# Side-chain variation in a nanobody directed at a bacterial DUF1330 protein

An isoleucine on a strand of the target, a bacterial DUF1330 domain-containing protein, offers a binder both a backbone to pair with and a hydrophobic side chain to cover. Helices and loops complete the site around it. The binder considered here is a nanobody (VHH).

Target sequence: MNNYKEFITMLSSEFNRYLMENEKLAKKIPVNAMIIFQVDGEEEFNKWHKDVSLKNKESGQPVIFLNVKKWRTHSSIEELSMANP

Starting nanobody: EVKLVESGGGLVQPGGSLRLSCAASGRTSSIDYTGWYRQTPGKQRDLVAGITSGGSTKYGDSVKGRFTISRDNTKNTVYLQMNSLKPEDTAVYYCAAFIYDRELDIPIFYWGQGTQVTVSS

In silico complex, binder last:
Amino acid sequence: MNNYKEFITMLSSEFNRYLMENEKLAKKIPVNAMIIFQVDGEEEFNKWHKDVSLKNKESGQPVIFLNVKKWRTHSSIEELSMANP
Amino acid sequence: EVKLVESGGGLVQPGGSLRLSCAASGRTSSIDYTGWYRQTPGKQRDLVAGITSGGSTKYGDSVKGRFTISRDNTKNTVYLQMNSLKPEDTAVYYCAAFIYDRELDIPIFYWGQGTQVTVSS
């Protein structure tokens, strides 16, 4: 994992989808809460993400840690052609 | 600092319409997710409608066909058009938004203060 900004962007996009599919989760998040992901098996990313987030934390701002236990990569065929023998 | 400002609530007769607005004030970062929720006394907040930055929407079963969620990307504003209102729609309506600032890597989830919608004759 060499590009933490790409990873956090992808996680944020998946979190948006998760919120749509899991409507009760939003109710549990405090006003103005900072969201910090912790991804199983990604210790270096987790440290970077936490350090960057907390550096920008406001006094008294709630922080919610979300444990990401399962992660799936989505892929699609963009283009396909028939090969000749 | 970003704040959500809700407006458009009020008193309306059954069959009437209201349009709620949820505007993000402060930084002009794009809103990644906005949801409208409602709460009646003694109950938890229920999802009314949600919309993502990509335009995907979801509606609660009781409002499907009557309510429409939309967004104006140029104003960082999300609207809830509520048509054919019923007394059962009476509640405090809250907006919630997830805003991820990709320049600062700050992911913050915001709630508005709520706006009252009352549907009665």

Every structure is predicted, and every outcome comes from comparing computed interfaces rather than from measurement. Numbering runs sequentially along each chain and follows no antibody scheme.

At the outset, the binder's CDR3 forms backbone hydrogen bonds with target A33 and I35, while CDR1 and CDR2 lie against the helical surface around target N16 and M20. Each trial mutates the baseline, meaning the best design so far.

## Trial 1: G50→K

The binder's G50, in CDR2, only grazes target M20. With lysine in its place, predicted affinity falls, and the baseline stands. The variant cannot be placed reliably on the target, so contacts offer no explanation, though a charge beside methionine may be poorly accommodated.

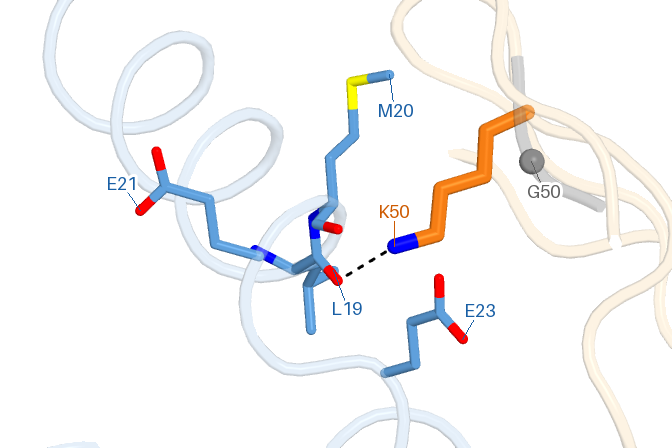
G50→K is shown with the old residue in gray, the new side chain in orange, and target L19, M20, E21 and E23 in blue. Here and below, any dashes link polar atoms that lie close in one sampled model; the text goes by what most predictions agree on, which may be fewer bonds.

## Trial 2: P107→V

In CDR3, P107 pairs its backbone with target I35 and rests against I35 and H49. The valine variant ranks higher and becomes the baseline. V107 keeps the hydrogen bond and packing with I35 but loses H49, so added contact does not explain the gain. Valine's preference for extended backbones may suit the strand pairing.

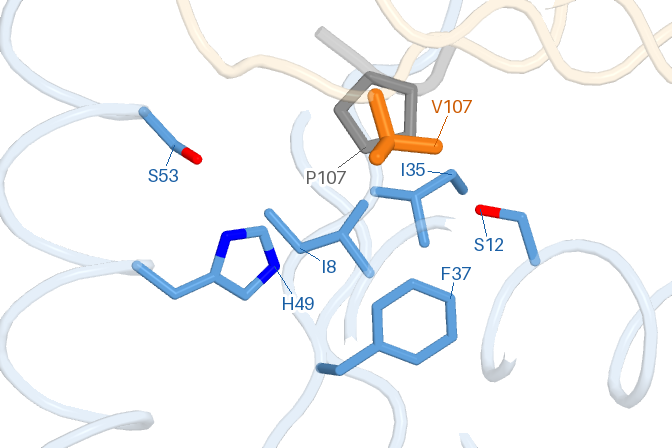
P107→V, with target I8, I35, F37 and H49.

## Trial 3: D32→L, T34→L and Y110→N

In CDR1, D32 hydrogen-bonds to target N16 and T34 leans on the same residue, while Y110 in CDR3 lies against target N32. Together, the mutations are predicted to strengthen binding, and all are carried forward.

L32 now meets target S12, L34 has no lasting partner, and N110 adds a hydrogen bond to the backbone of target N32. Binder I108 gains target A33 and M34, although binder T52 and I106 lose contacts. Closer association along the strand may be responsible, but this trial cannot apportion the credit.

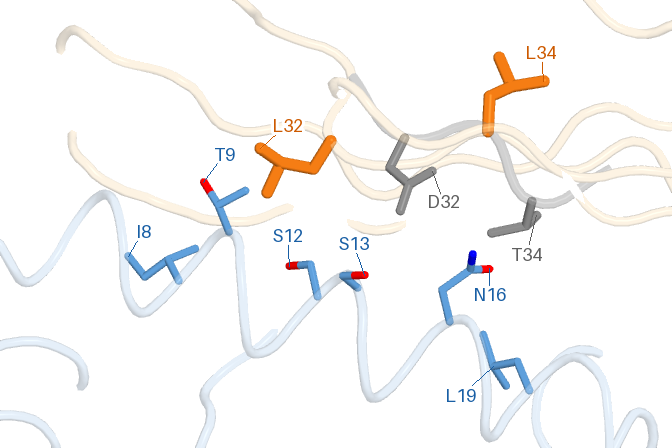
D32→L and T34→L, with target S12, S13 and N16.

## Trial 4: L104→Y, D105→G and F109→Y

Within CDR3, L104 touches target N56 and hydrogen-bonds to it through the backbone. D105 forms a salt bridge with target K5 and abuts W48, and F109 covers target L19, I29 and I35 while pairing with A33. Predicted affinity is far lower for the combination, which is set aside.

Y104 loses the hydrogen bond, G105 gives up both K5 and W48, and Y109 leaves L19 despite a new backbone bond to target N32. Any of these losses could contribute.

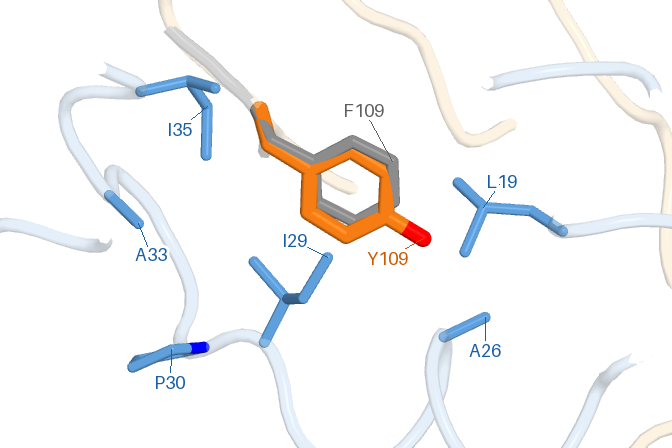
F109→Y, with target L19, I29, A33 and I35.

## Trial 5: F109→V

Valine replaces the binder ring that spans target L19, I29 and I35. The mutation is computed to be strongly unfavorable, and F109 stays. V109 pairs with the backbone of target N32 and A33 but falls short of L19, and binder Y37, Q44 and F98 also lose contacts. Backbone pairing apparently cannot compensate for an underfilled hydrophobic patch.

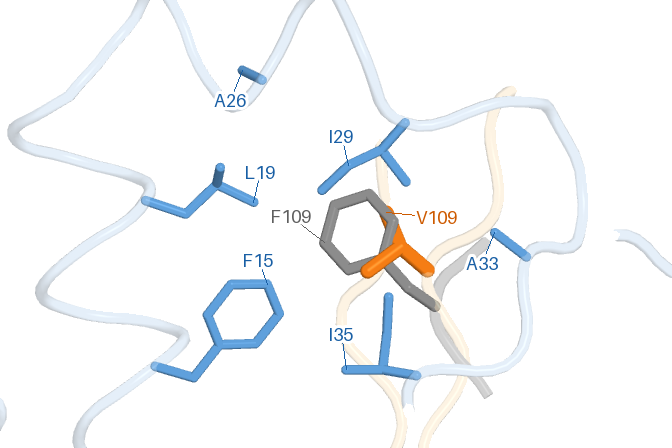
F109→V, with target F15, L19, I29 and I35.

## Trial 6: R27→H, S53→N and I108→L

The binder's R27 (CDR1) and S53 (CDR2) merely brush target E58 and T9, respectively, whereas I108 (CDR3) lies along target N32, A33 and M34. Predicted affinity is essentially unchanged, so the baseline remains.

H27 stays marginal, N53 finds no stable partner, and L108 keeps only M34. New contacts from binder I106 to target N56, and from V107 to target I8 and F37, may offset the losses.

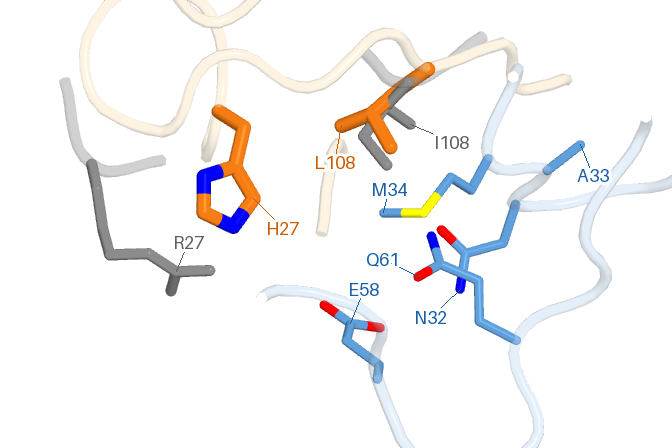
I108→L and R27→H, with target N32, A33, M34 and E58.

## Trial 7: F109→Y

This mutation adds only a hydroxyl to the binder ring facing target L19, I29 and I35. The variant ranks lower and is not kept. Y109 retains those partners and gains a backbone bond to target N32, but neighboring I108 loses target A33 and M34. The polar hydroxyl probably fits this nonpolar patch poorly and may shift the adjoining residues.

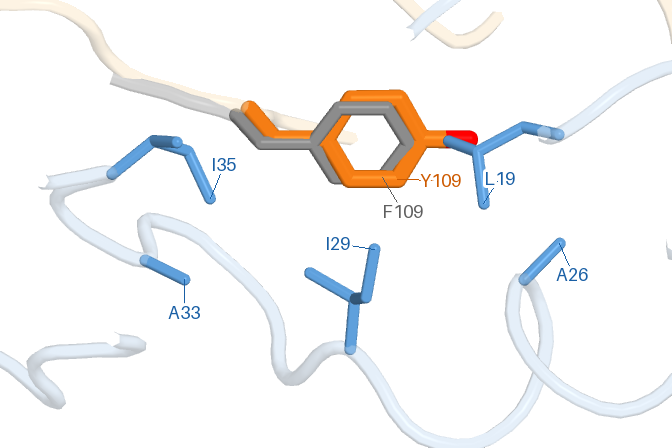
F109→Y, with target L19, A26, I29 and I35.

## Trial 8: I108→M

Binder I108, which lies over target N32, A33 and M34, becomes methionine. The result ranks about level with the baseline, which is retained. M108 makes only glancing contacts, while binder V107 picks up target I8 and F37. Close packing at position 108 seems to matter little.

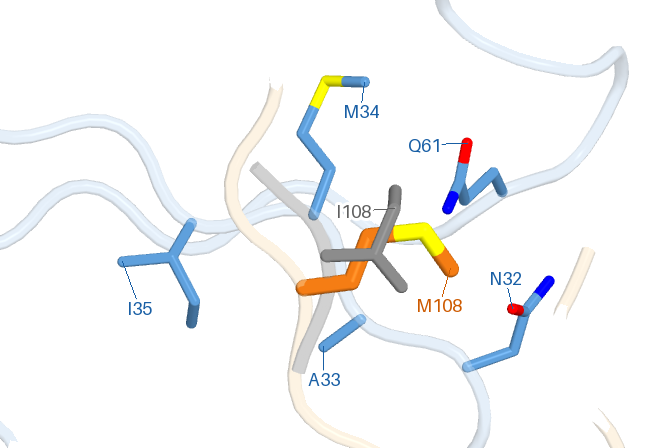
I108→M, with target N32, A33, M34 and Q61.

## Trial 9: Y33→N

In CDR1, Y33 hydrogen-bonds to target N16 and rests on N16 and M20. Asparagine is computed to be roughly neutral and is not adopted. N33 leaves M20 but still touches N16, and it hydrogen-bonds to target S13 and the backbone of S12. These polar interactions plausibly make up for the missing ring.

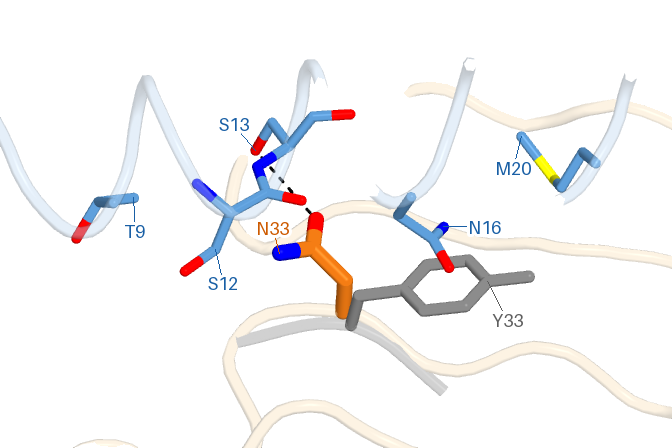
Y33→N, with target S12, S13, N16 and M20.

## Trial 10: V107→F

The binder's V107 engages only target I35, through both backbone pairing and packing. With phenylalanine, predicted affinity rises sharply, and this variant becomes the baseline.

F107 preserves those interactions and extends to target I8, S12, F37 and H49. The ring appears to fill a largely hydrophobic pocket between helices and strand that proline and valine are too small to occupy fully. Elsewhere, binder Y33 gains target L19 and T52 gains target N16, while I108 releases target N32 and A33.

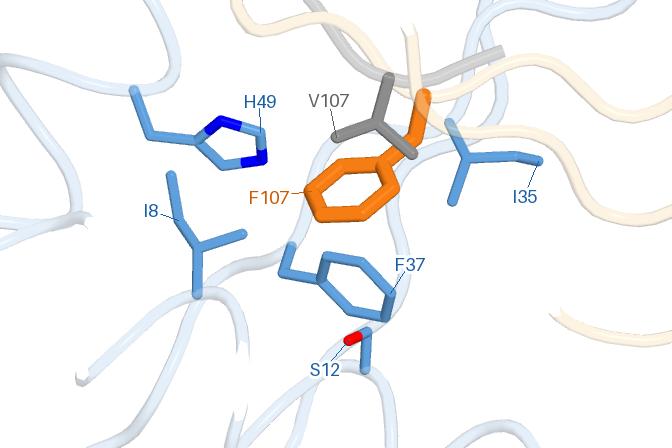
V107→F, with target I8, S12, I35, F37 and H49.

## Trial 11: N110→Y

Binder N110, which touches target N32 and hydrogen-bonds to its backbone, reverts to the starting tyrosine. This is predicted to weaken binding greatly, so N110 remains. Y110 still touches N32 but lacks the hydrogen bond, and binder F107 loses target S12. A short amide seems well suited to this stretch of backbone, suggesting that N110 contributes to the gain in trial 3.

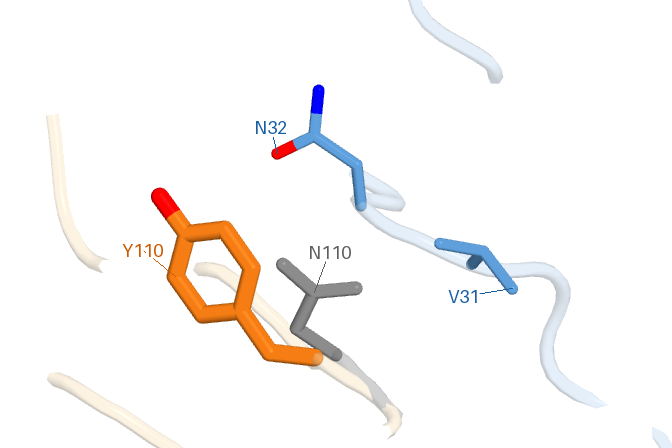
N110→Y, with target V31 and N32.

## Trial 12: G50→M

Methionine replaces binder G50, which is just within reach of target M20. Predicted affinity hardly moves, and glycine is kept. M50 settles against M20, but binder Y33 loses target N16 and M20, so the new packing may simply displace the old. Since a long side chain is tolerated, charge is the likelier difficulty with lysine in trial 1, although the baselines differ.

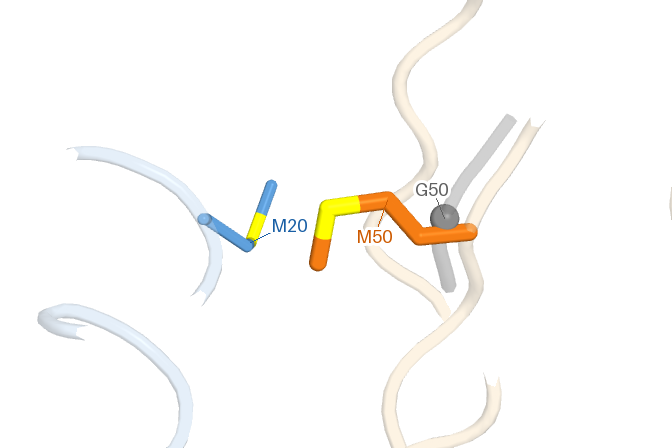
G50→M, with target M20.

## Trial 13: S53→H, I108→S and F109→L

Binder S53 skims target N16, I108 contacts target M34, and F109 now covers target L19, A26, I29 and I35. The combined variant ranks far lower and is dropped.

H53 and S108 make only faint contact, while L109 keeps the partners of phenylalanine. However, binder Y37, F98 and F107 lose target A26, I35 and S12, respectively. Leucine may support the surrounding packing less well than a flat ring, but its effect is not isolated.

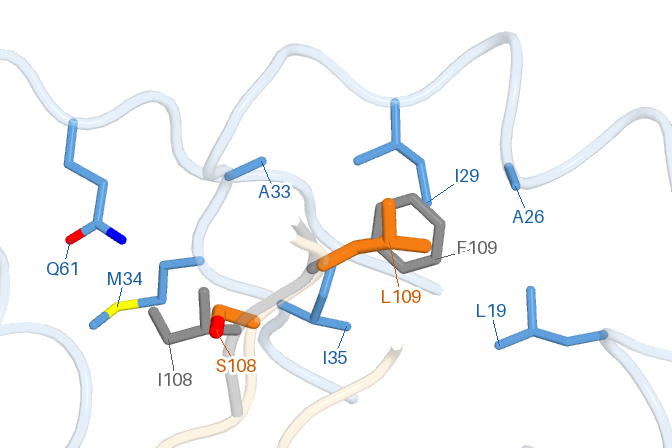
F109→L and I108→S, with target L19, I29, M34 and I35.

## Trial 14: F98→A, F107→T and F109→Y

In CDR3, F98 lies against target F15, L19, I35 and F37, F107 occupies the pocket by target I8 and H49, and F109 covers the patch around target I29. Predicted affinity falls steeply when all are replaced, and the baseline holds.

A98 keeps only F15 and adds a backbone bond to target N16. T107 hydrogen-bonds to target S12 but packs only against I35, and Y109 loses target A26. The broad loss of hydrophobic packing probably outweighs the new bonds.

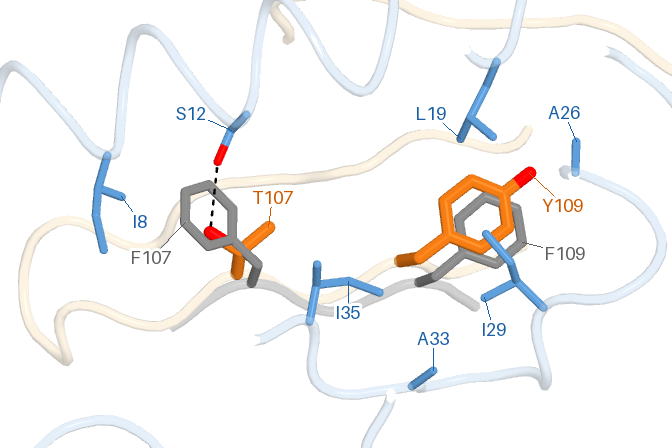
F109→Y and F107→T, with target I8, S12, L19, I29 and I35.

## Trial 15: F107→T

Here threonine alone replaces the binder ring lodged among target I8, S12, I35, F37 and H49. The mutation is computed to be highly unfavorable and is discarded. T107 retains only the backbone bond with I35, which implies that the value of phenylalanine lies in filling the pocket.

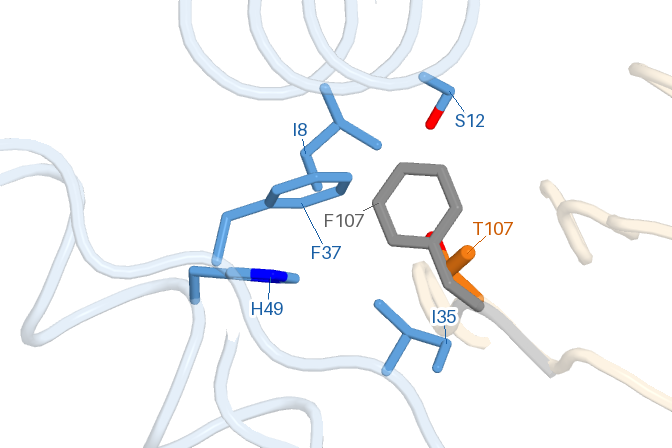
F107→T, with target I8, S12, I35, F37 and H49.

## Trial 16: S53→R, K58→R and F107→M

In CDR2, S53 lightly meets target N16 and K58 rests on target M20, while F107 in CDR3 sits in its pocket. Predicted affinity is much lower with these mutations, and none is retained.

R53 has no persistent contact, and R58 adds target E21 and a bond to the backbone of M20. M107 reaches target I8, S12 and F37 and keeps its backbone pairing, but no longer packs against I35 or H49. A flexible chain may fill the pocket less completely than a ring, though the arginines could share responsibility.

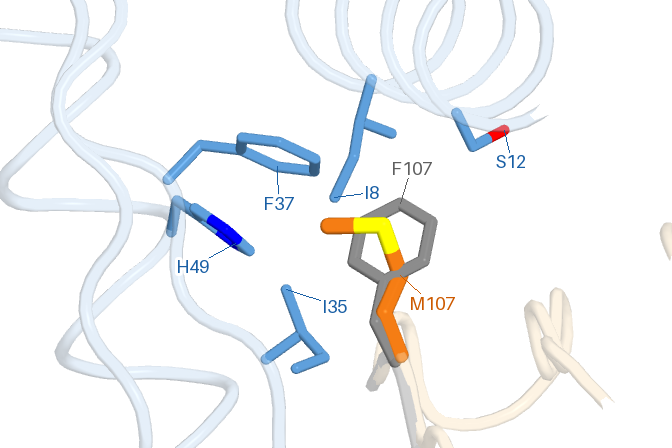
F107→M, with target I8, S12, I35, F37 and H49.

## Trial 17: I108→S

Binder I108, now touching only target M34, becomes serine. The variant ranks about the same, leaving the baseline in place. S108 only brushes target A33, M34 and I35, again suggesting a permissive position. The decline in trial 13 therefore more likely reflects F109→L, S53→H or an interaction among the mutations.

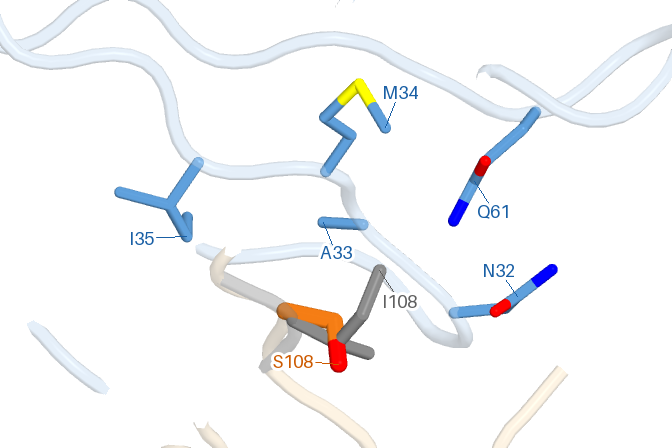
I108→S, with target A33, M34 and I35.

## The design carrying D32→L, T34→L, P107→F and Y110→N

The best design overall is that of trial 10. It ranks far higher than the start, and its interface is predicted with confidence.

Final nanobody: EVKLVESGGGLVQPGGSLRLSCAASGRTSSILYLGWYRQTPGKQRDLVAGITSGGSTKYGDSVKGRFTISRDNTKNTVYLQMNSLKPEDTAVYYCAAFIYDRELDIFIFNWGQGTQVTVSS

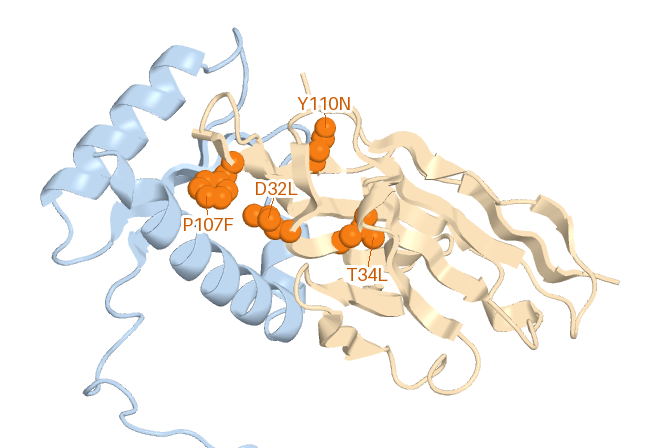
The final complex shows the target in pale blue, the binder in pale orange, and side chains that differ from the start as orange spheres.

The predictions favor a CDR3 that pairs its backbone with target N32, A33 and I35 and sets nonpolar rings into the neighboring surface. Phenylalanine is the best residue tried at binder position 107, in the pocket by target I8, F37 and H49, and at 109, over target L19, A26 and I29. Position 110 favors asparagine, which can hydrogen-bond to the backbone of target N32. Binder F98 extends the hydrophobic contact, although its individual contribution, like those of L32 and L34, is untested.

Binder positions 33 and 108 tolerate the substitutions examined, and position 50 accepts glycine or methionine. The predictions argue against lysine at 50, small side chains at 107 or 109, and tyrosine at 109 or 110.